Biochemist: This site mixes greasy strand surfaces with arginines and tyrosine-bearing loops. How does a nanobody cover the nonpolar parts while satisfying the charged and polar groups beside them? The target is a Txe/YoeB family addiction module toxin from Actinomycetes.

Target sequence: MRVSFTTAGWEDYRCWQSEDRAVLRRVNRVIDDICRDDPFTGIGKPERLRYGVDAWSRRIDGEHRLVYRVEGESLLILQARYHY

Starting nanobody: QVQLQESGGGLVQAGGSLRLSCAASGGTFSRYDMGWFRQAPGKEREFVAASDRSGGSTYYADSVRGRFTISRDNAKNTVYLEMNSLKPEDTAVYYCAAGRFIYYNGQVGDVSGFWGQGTQVTVSS

Here is the predicted structure of the unmutated complex.
Amino acid sequence: MRVSFTTAGWEDYRCWQSEDRAVLRRVNRVIDDICRDDPFTGIGKPERLRYGVDAWSRRIDGEHRLVYRVEGESLLILQARYHY
Amino acid sequence: QVQLQESGGGLVQAGGSLRLSCAASGGTFSRYDMGWFRQAPGKEREFVAASDRSGGSTYYADSVRGRFTISRDNAKNTVYLEMNSLKPEDTAVYYCAAGRFIYYNGQVGDVSGFWGQGTQVTVSS
Repeated sequence: MRVSFTTAGWEDYRCWQSEDRAVLRRVNRVIDDICRDDPFTGIGKPERLRYGVDAWSRRIDGEHRLVYRVEGESLLILQARYHY
Repeated sequence: QVQLQESGGGLVQAGGSLRLSCAASGGTFSRYDMGWFRQAPGKEREFVAASDRSGGSTYYADSVRGRFTISRDNAKNTVYLEMNSLKPEDTAVYYCAAGRFIYYNGQVGDVSGFWGQGTQVTVSS
């Protein structure tokens, strides 16, 4: 599975490199799990978004979620920071 | 923790105007995208309008573009929805939302869940 990012998703991902590498490692673990088997089951309590955008979320930690779409054999990361 | 309170709803004749307000408290207002969603009876909640946290970008559902205007006043911690040329199809409960919204391919989704209790807008023919 190919991993791609929107601009917002890439900015989130890159910020973790300097702000909190433990969070970055958790993000990578979640991405690896999405790519390993079924993208819609696994770690981080996968949930489909309720509104608008056809996407899923997974918990990174108590504060942050990974938001993604699966488009064919590609994984598109929309967001990797915050969940209010 | 942010709390949101909508106001300004009511009964209005088709072609009329209303201004909705949403006051935010309990958080740093400038850190949130703010938006309006609506739900008519028997229908799913739908996106209406959003203002990003900088206030530099606004987004609208196609059904309201050109008729509704979202704005925000950071000094008052308030977001507004100016609704003009109202139609009976605009009848719904309007909800204010705050958080970080997902913007993709012209669509707006909401991963975070800070919501007001809603204000009823009824447009009579």

Structural biologist: All structures and binding outcomes here are computed, and none is measured. Initially, the binder's CDR3 loop lays I102, Y104 and V111 across the target's strands and an adjoining loop, while framework residues R45 and W115 meet target Y51.

Biochemist: What happens with D110N and F114W in the binder's CDR3?

Structural biologist: D110 grazes target Y51, and F114 rests on target Y84. Predicted affinity is essentially unchanged, so the starting design stays. N110 remains peripheral and W114 has no lasting contact, suggesting that the F114 packing is dispensable.

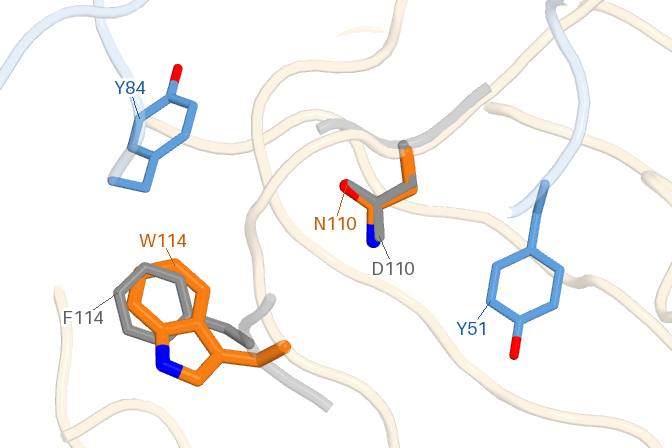
D110N and F114W near target Y51 and Y84, with old side chains gray, new ones orange and target residues blue. Dashes in these pictures mark polar contacts in a single prediction; the discussion ignores those that don't recur across predictions.

Biochemist: And R100W, also in CDR3?

Structural biologist: R100 forms a salt bridge with target D12 and lies against target Q79 and Y84. Tryptophan is expected to reduce affinity and is dropped. No reliable binding arrangement emerges; perhaps the rigid indole fits this polar spot poorly.

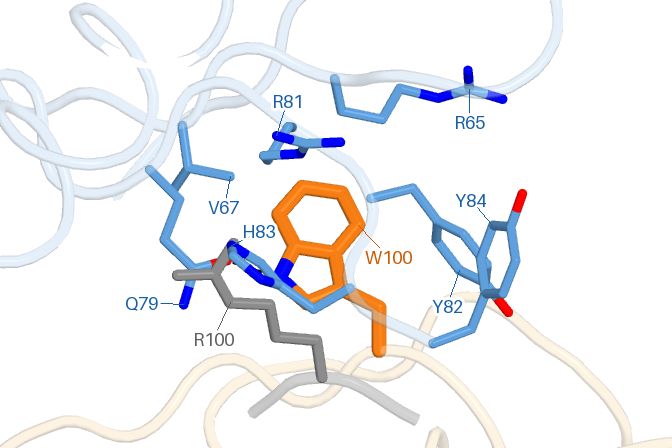
R100W beside target Q79, Y82 and Y84.

Biochemist: What about Q107E, further along that loop?

Structural biologist: Q107 only brushes target G52 and V53. Expected affinity holds level, and the change is not kept. Glutamate stays equally marginal, so its charge probably matters little.

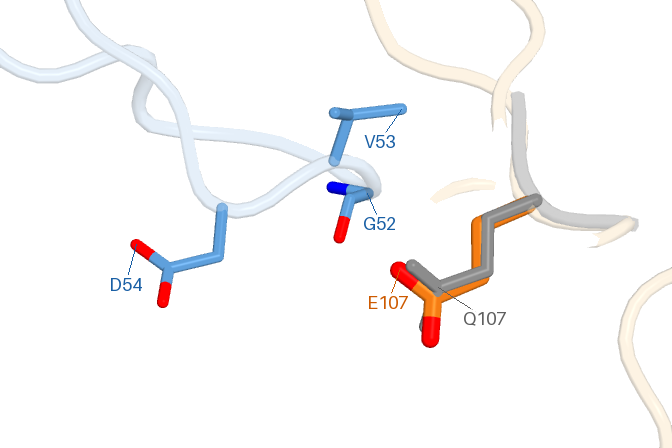
Q107E near target G52, V53 and D54.

Biochemist: Suppose R100Q comes with D110F?

Structural biologist: These replace the arginine paired with target D12 and the aspartate skimming target Y51. The mutant is expected to enhance affinity and becomes the best design so far. Q100 hydrogen-bonds to target Q79 and the H83 backbone and leans on target Y82, while F110 grazes target L49 and Y51. Binder R31 and R53 engage the target's tail as Y32 and F114 release it, and Y104 loses a hydrogen bond to target E71. Glutamine's neutral amide may suit this spot, but neither change is tested alone.

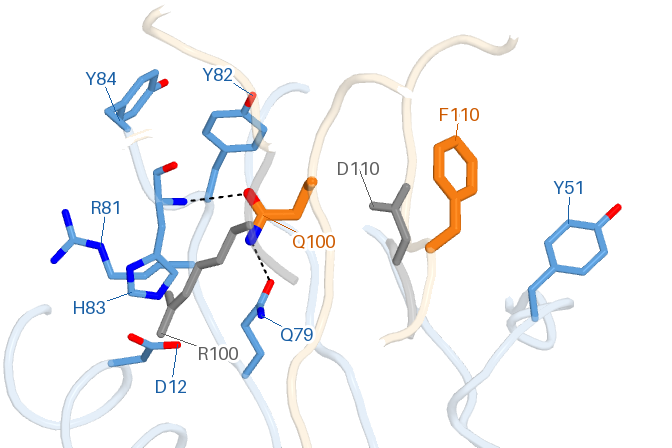
R100Q and D110F with target D12, Y51, Q79, Y82 and H83.

Biochemist: How do Y32D in CDR1 and F101Y in CDR3 fare?

Structural biologist: Y32 lightly touches target Y82, as F101 does target Q79. No real shift in affinity is predicted, and neither is retained. D32 hydrogen-bonds to target Y82 and S112 meets target R65, but Q100 loses its bond to target Q79, possibly an even trade.

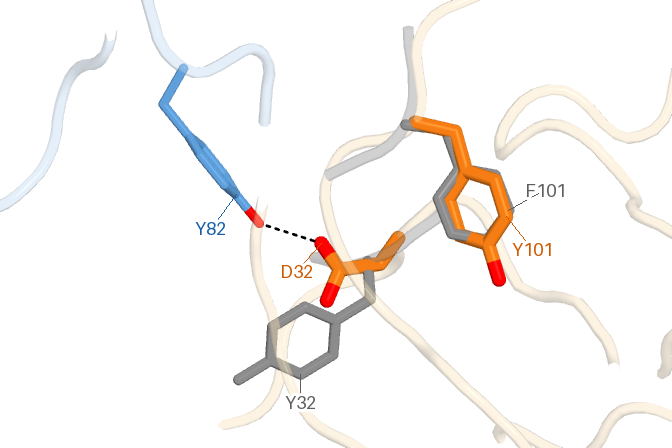
Y32D and F101Y with target Y82.

Biochemist: And G99A with I102D, both in CDR3?

Structural biologist: G99 has no persistent contact, whereas I102 nestles among target V53, V67, L78 and Q79. The pair is expected to reduce affinity sharply and is discarded. The complex cannot be placed confidently. Burying a carboxylate on nonpolar surface is a likely cost, though the alanine may contribute.

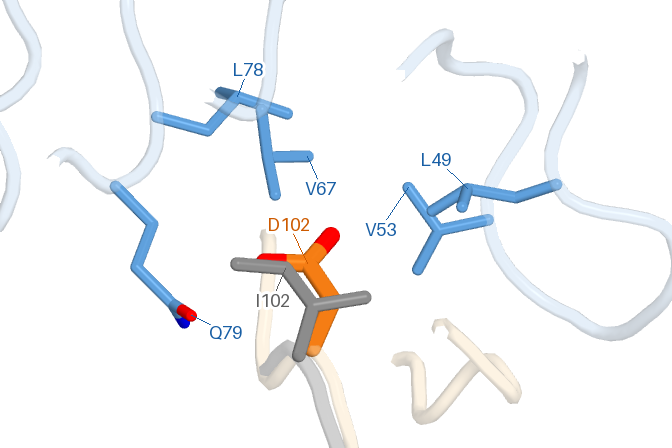
I102D, overlaid on the earlier pose, among target V53, V67, L78 and Q79.

Biochemist: What does F101S do alone?

Structural biologist: F101 just reaches target Q79. Modelled affinity is about the same, so phenylalanine stays. Serine makes no steady contact, and elsewhere binder F47 replaces R45 in packing against target Y51 while some other packing lapses. The ring seems unnecessary.

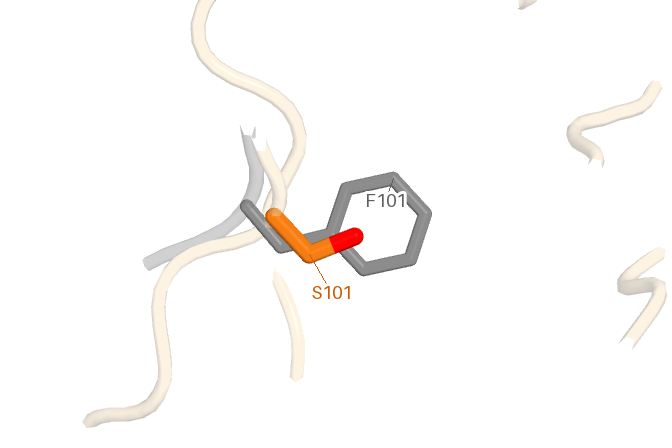
F101S, with no target residue close enough to draw.

Biochemist: And Y104M in CDR3?

Structural biologist: Y104 spans target T6, V53, R69, L76 and L78. Methionine is expected to reduce affinity, so tyrosine remains. M104 misses target T6 and L76, and Q100 loses its bond to target Q79. A broad ring probably covers this surface better than a slender chain.

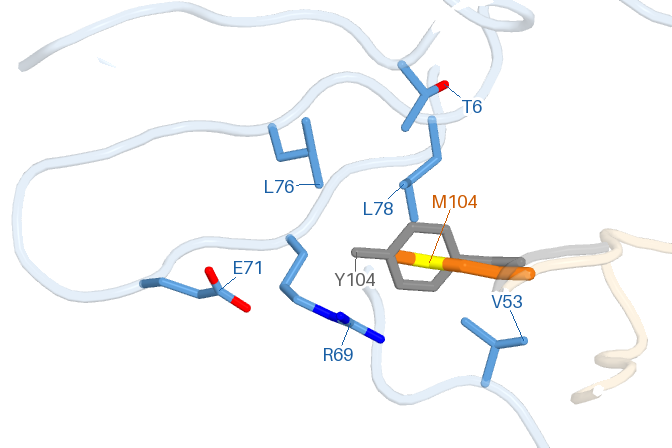
Y104M against target T6, V53, R69, L76 and L78.

Biochemist: What if F101W accompanies Y104K?

Structural biologist: F101 skirts target Q79, while Y104 covers that same leucine-containing patch. A large reduction in affinity is expected, and both are dropped. There is no trustworthy pose, but swapping the ring for a positive charge beside target R69 is a plausible cause.

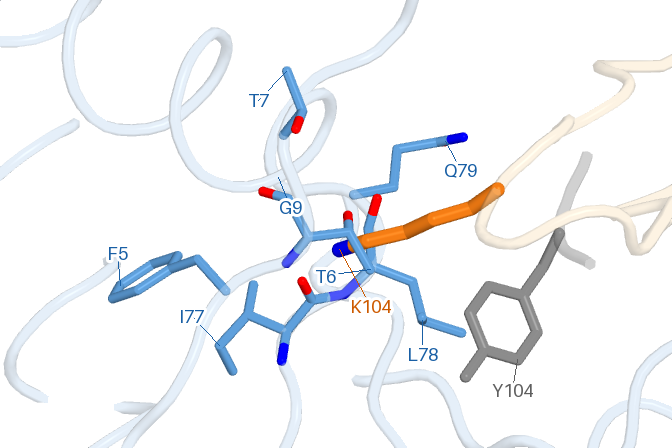
Y104K, overlaid on the earlier pose, near target T6, L78 and Q79.

Biochemist: How about S112F in CDR3?

Structural biologist: S112 scarcely reaches target R65. This change is expected to enhance affinity greatly and joins the best design so far. F112 only brushes target E47, which cannot explain the gain. Elsewhere, framework F37 and F47 settle on target R50 and Y51, and the G99 backbone bonds to target Y82, while binder R45, R53 and Q100 give up some contact. The ring may act indirectly, by seating the loop differently.

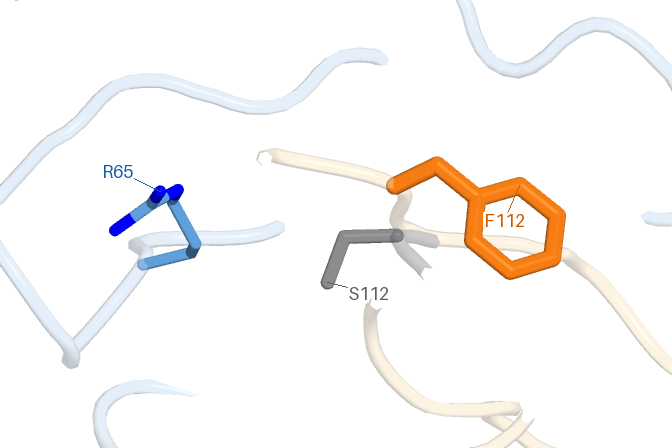
S112F near target R65.

Biochemist: What follows from Y104L, V108T and G109A together in CDR3?

Structural biologist: Y104 covers its strand patch, V108 contacts target Y51 and pairs backbones with target V53, and G109 skims that target loop. The mutant is expected to reduce affinity severely and is set aside. Without a dependable structure, lost aromatic coverage and a disturbed loop are both possible reasons.

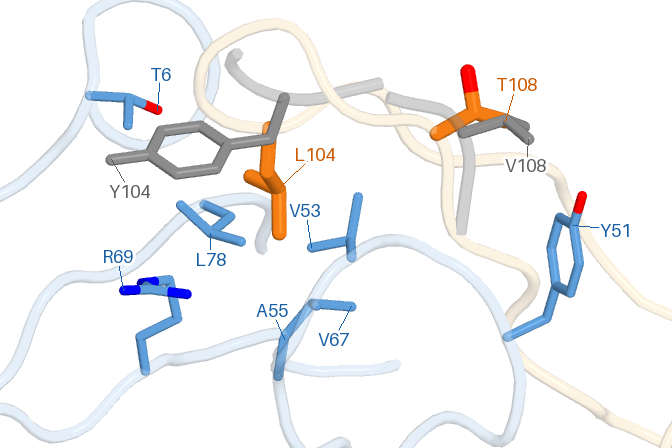
Y104L and V108T, overlaid on the earlier pose, with target Y51, V53, R69 and L78.

Biochemist: And R31E in CDR1, with G99N and G109S?

Structural biologist: The R31 and G99 backbones bond to target Y82, R31 also rests on target Y84, and G109 grazes target L49, Y51 and V53. Expected affinity falls steeply, so none is kept. The binding geometry is uncertain; the charge reversal could be costly, or the loop may need its glycines.

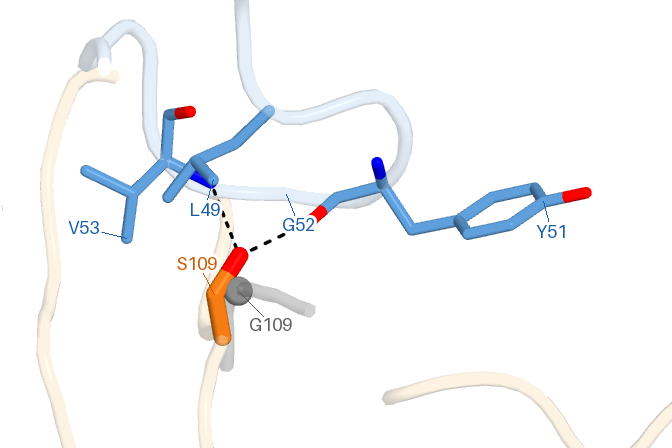
G109S beside target L49, Y51, G52 and V53.

Biochemist: What about Q100H with V111T in CDR3?

Structural biologist: Q100 engages target Y82 and the H83 backbone, and V111 sits against target L49, R65 and V67. Together they are expected to reduce affinity greatly and are rejected. H100 contacts target Y82 and bonds to target Q79 instead of H83, while T111 retains only target L49. Replacing a methyl with a hydroxyl may spoil nonpolar packing, although histidine could share the blame.

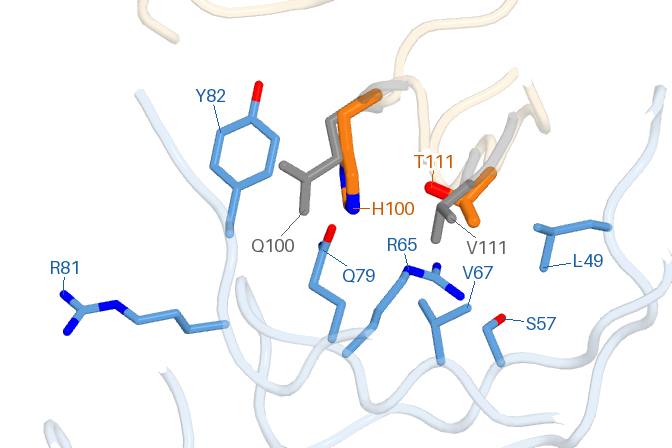
V111T and Q100H with target L49, R65, V67, Q79 and Y82.

Biochemist: And the CDR3 changes F101Q, Y103R and N105R?

Structural biologist: None of the old residues now touches the target steadily. The trio is expected to enhance affinity and is carried forward. The new residues make no steady contact either. Binder Y59 gains packing on target Y51, while V108 loses its hold on target Y51 and V53. These contacts leave the improvement unexplained.

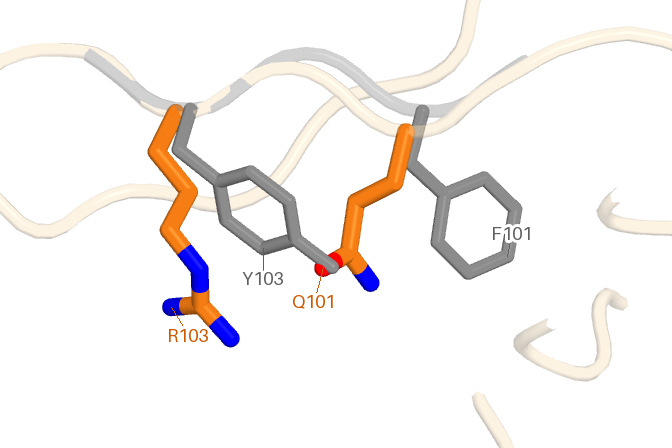
F101Q and Y103R, with no target residue near enough to draw.

Biochemist: What comes of R31Y in CDR1 plus G113D in CDR3?

Structural biologist: R31 contacts target Y82 and Y84, and the G113 backbone bonds to target R65. Enhanced affinity is expected, making this the best design so far. Y31 preserves the arginine's contacts, and D113 forms salt bridges with target R59 and R65. Binder V108 and F110 pair backbones with target G52 and R50, and F112 meets target R50, although binder R45 and Q100 lose hydrogen bonds. Charge pairing is an appealing explanation, but its share is not isolated.

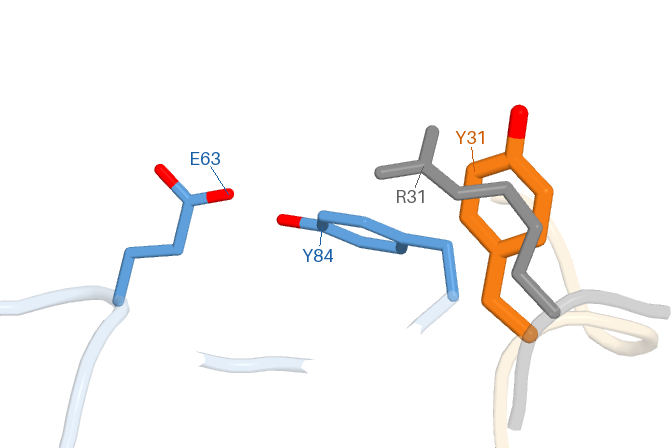
R31Y near target E63 and Y84.

Biochemist: How does V108I compare?

Structural biologist: V108 bonds through its backbone to target G52. Isoleucine is expected to reduce affinity, so valine stays. The bond survives and the contacts offer no explanation, though room for a larger side chain may be limited.

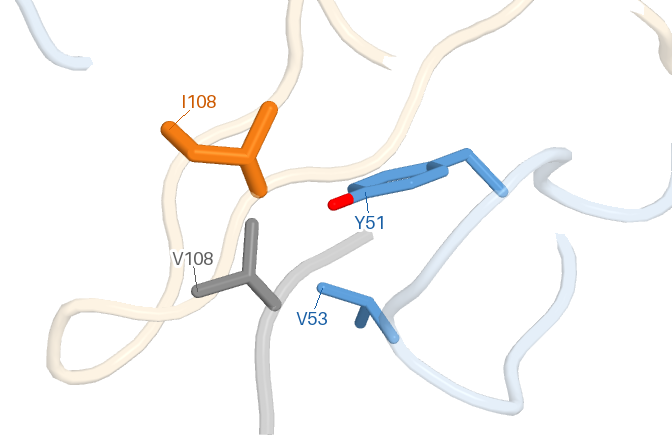
V108I beside target Y51 and V53.

Biochemist: And F110Y?

Structural biologist: F110 lies on target Y51 and pairs backbones with target R50. The change looks neutral for predicted affinity and is not adopted. Y110 keeps both interactions and V108 regains target Y51, so the hydroxyl apparently adds little.

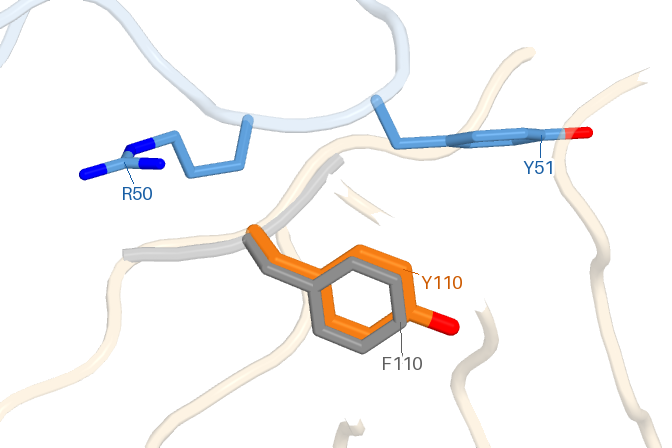
F110Y with target R50 and Y51.

Biochemist: What about Y32F, G99A and Y104H?

Structural biologist: Y32 brushes target Y82, the G99 backbone bonds to it, and Y104 covers target V53, R69, L76 and L78. This mutant is expected to reduce affinity markedly and is abandoned. No convincing pose results. Smaller, more polar histidine may cover the patch poorly, but G99A is also a suspect.

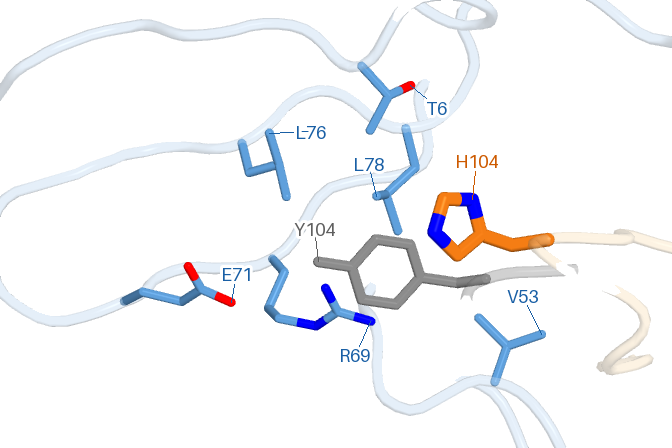
Y104H among target V53, R69, L76 and L78.

Biochemist: And Q100F, V108F and G109Q?

Structural biologist: Q100 engages target Q79 and Y82, V108 bonds to target G52, and G109 skims the same target loop. Predicted affinity drops heavily, and the changes are declined. The binder shifts: F100 moves onto target L49, S57, R65 and V67, F108 reaches target H83, and Q109 stays peripheral. Binder F37, F47 and Y59 release target R50 and Y51. The added bulk probably cannot fit the earlier arrangement.

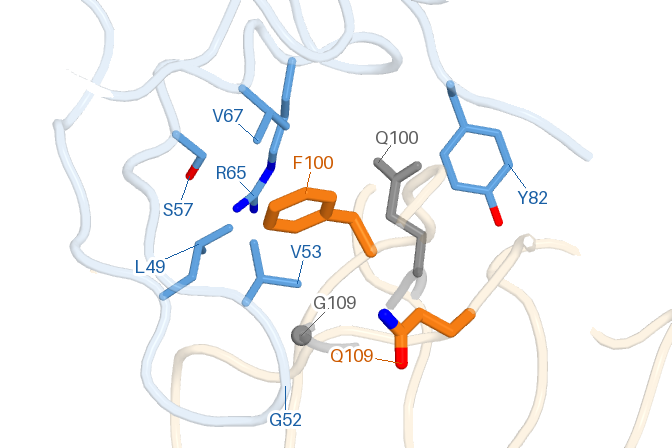
Q100F and G109Q with target L49, G52, V53, R65 and V67.

Biochemist: Which design comes out best overall?

Structural biologist: The one carrying R31Y, R100Q, F101Q, Y103R, N105R, D110F, S112F and G113D. Its interface is confidently modelled, and the combination is expected to enhance affinity greatly over the start.

Final nanobody: QVQLQESGGGLVQAGGSLRLSCAASGGTFSYYDMGWFRQAPGKEREFVAASDRSGGSTYYADSVRGRFTISRDNAKNTVYLEMNSLKPEDTAVYYCAAGQQIRYRGQVGFVFDFWGQGTQVTVSS

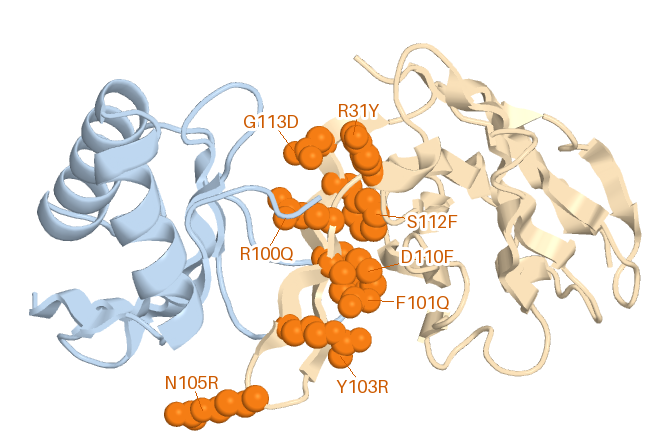
The whole final complex, with the target pale blue, the binder pale orange and side chains that differ from the start as orange spheres.

Biochemist: So what does this target want from a binder?

Structural biologist: The predictions favor nonpolar I102 and V111 around target L49, and a broad tyrosine at binder 104 over target V53, R69, L76 and L78. They favor phenylalanine at 112, the clearest gain from a single change, and valine over isoleucine at 108. The target's R50 to G52 loop receives backbone hydrogen bonds and aromatic cover from binder F37, F47, Y59, F110 and F112. The favored polar partners are glutamine at 100 beside target Q79 and aspartate at 113 facing target R59 and R65, though both come with other changes. The backbones of binder Y31 and G99 hold target Y82, while binder 101 tolerates variety.

The predictions disfavor tryptophan at 100 and methionine at 104. Less certainly, because those changes come in groups, they also disfavor charge at 102 or 104, polarity at 111, and replacing the binder's glycines at 99 and 109.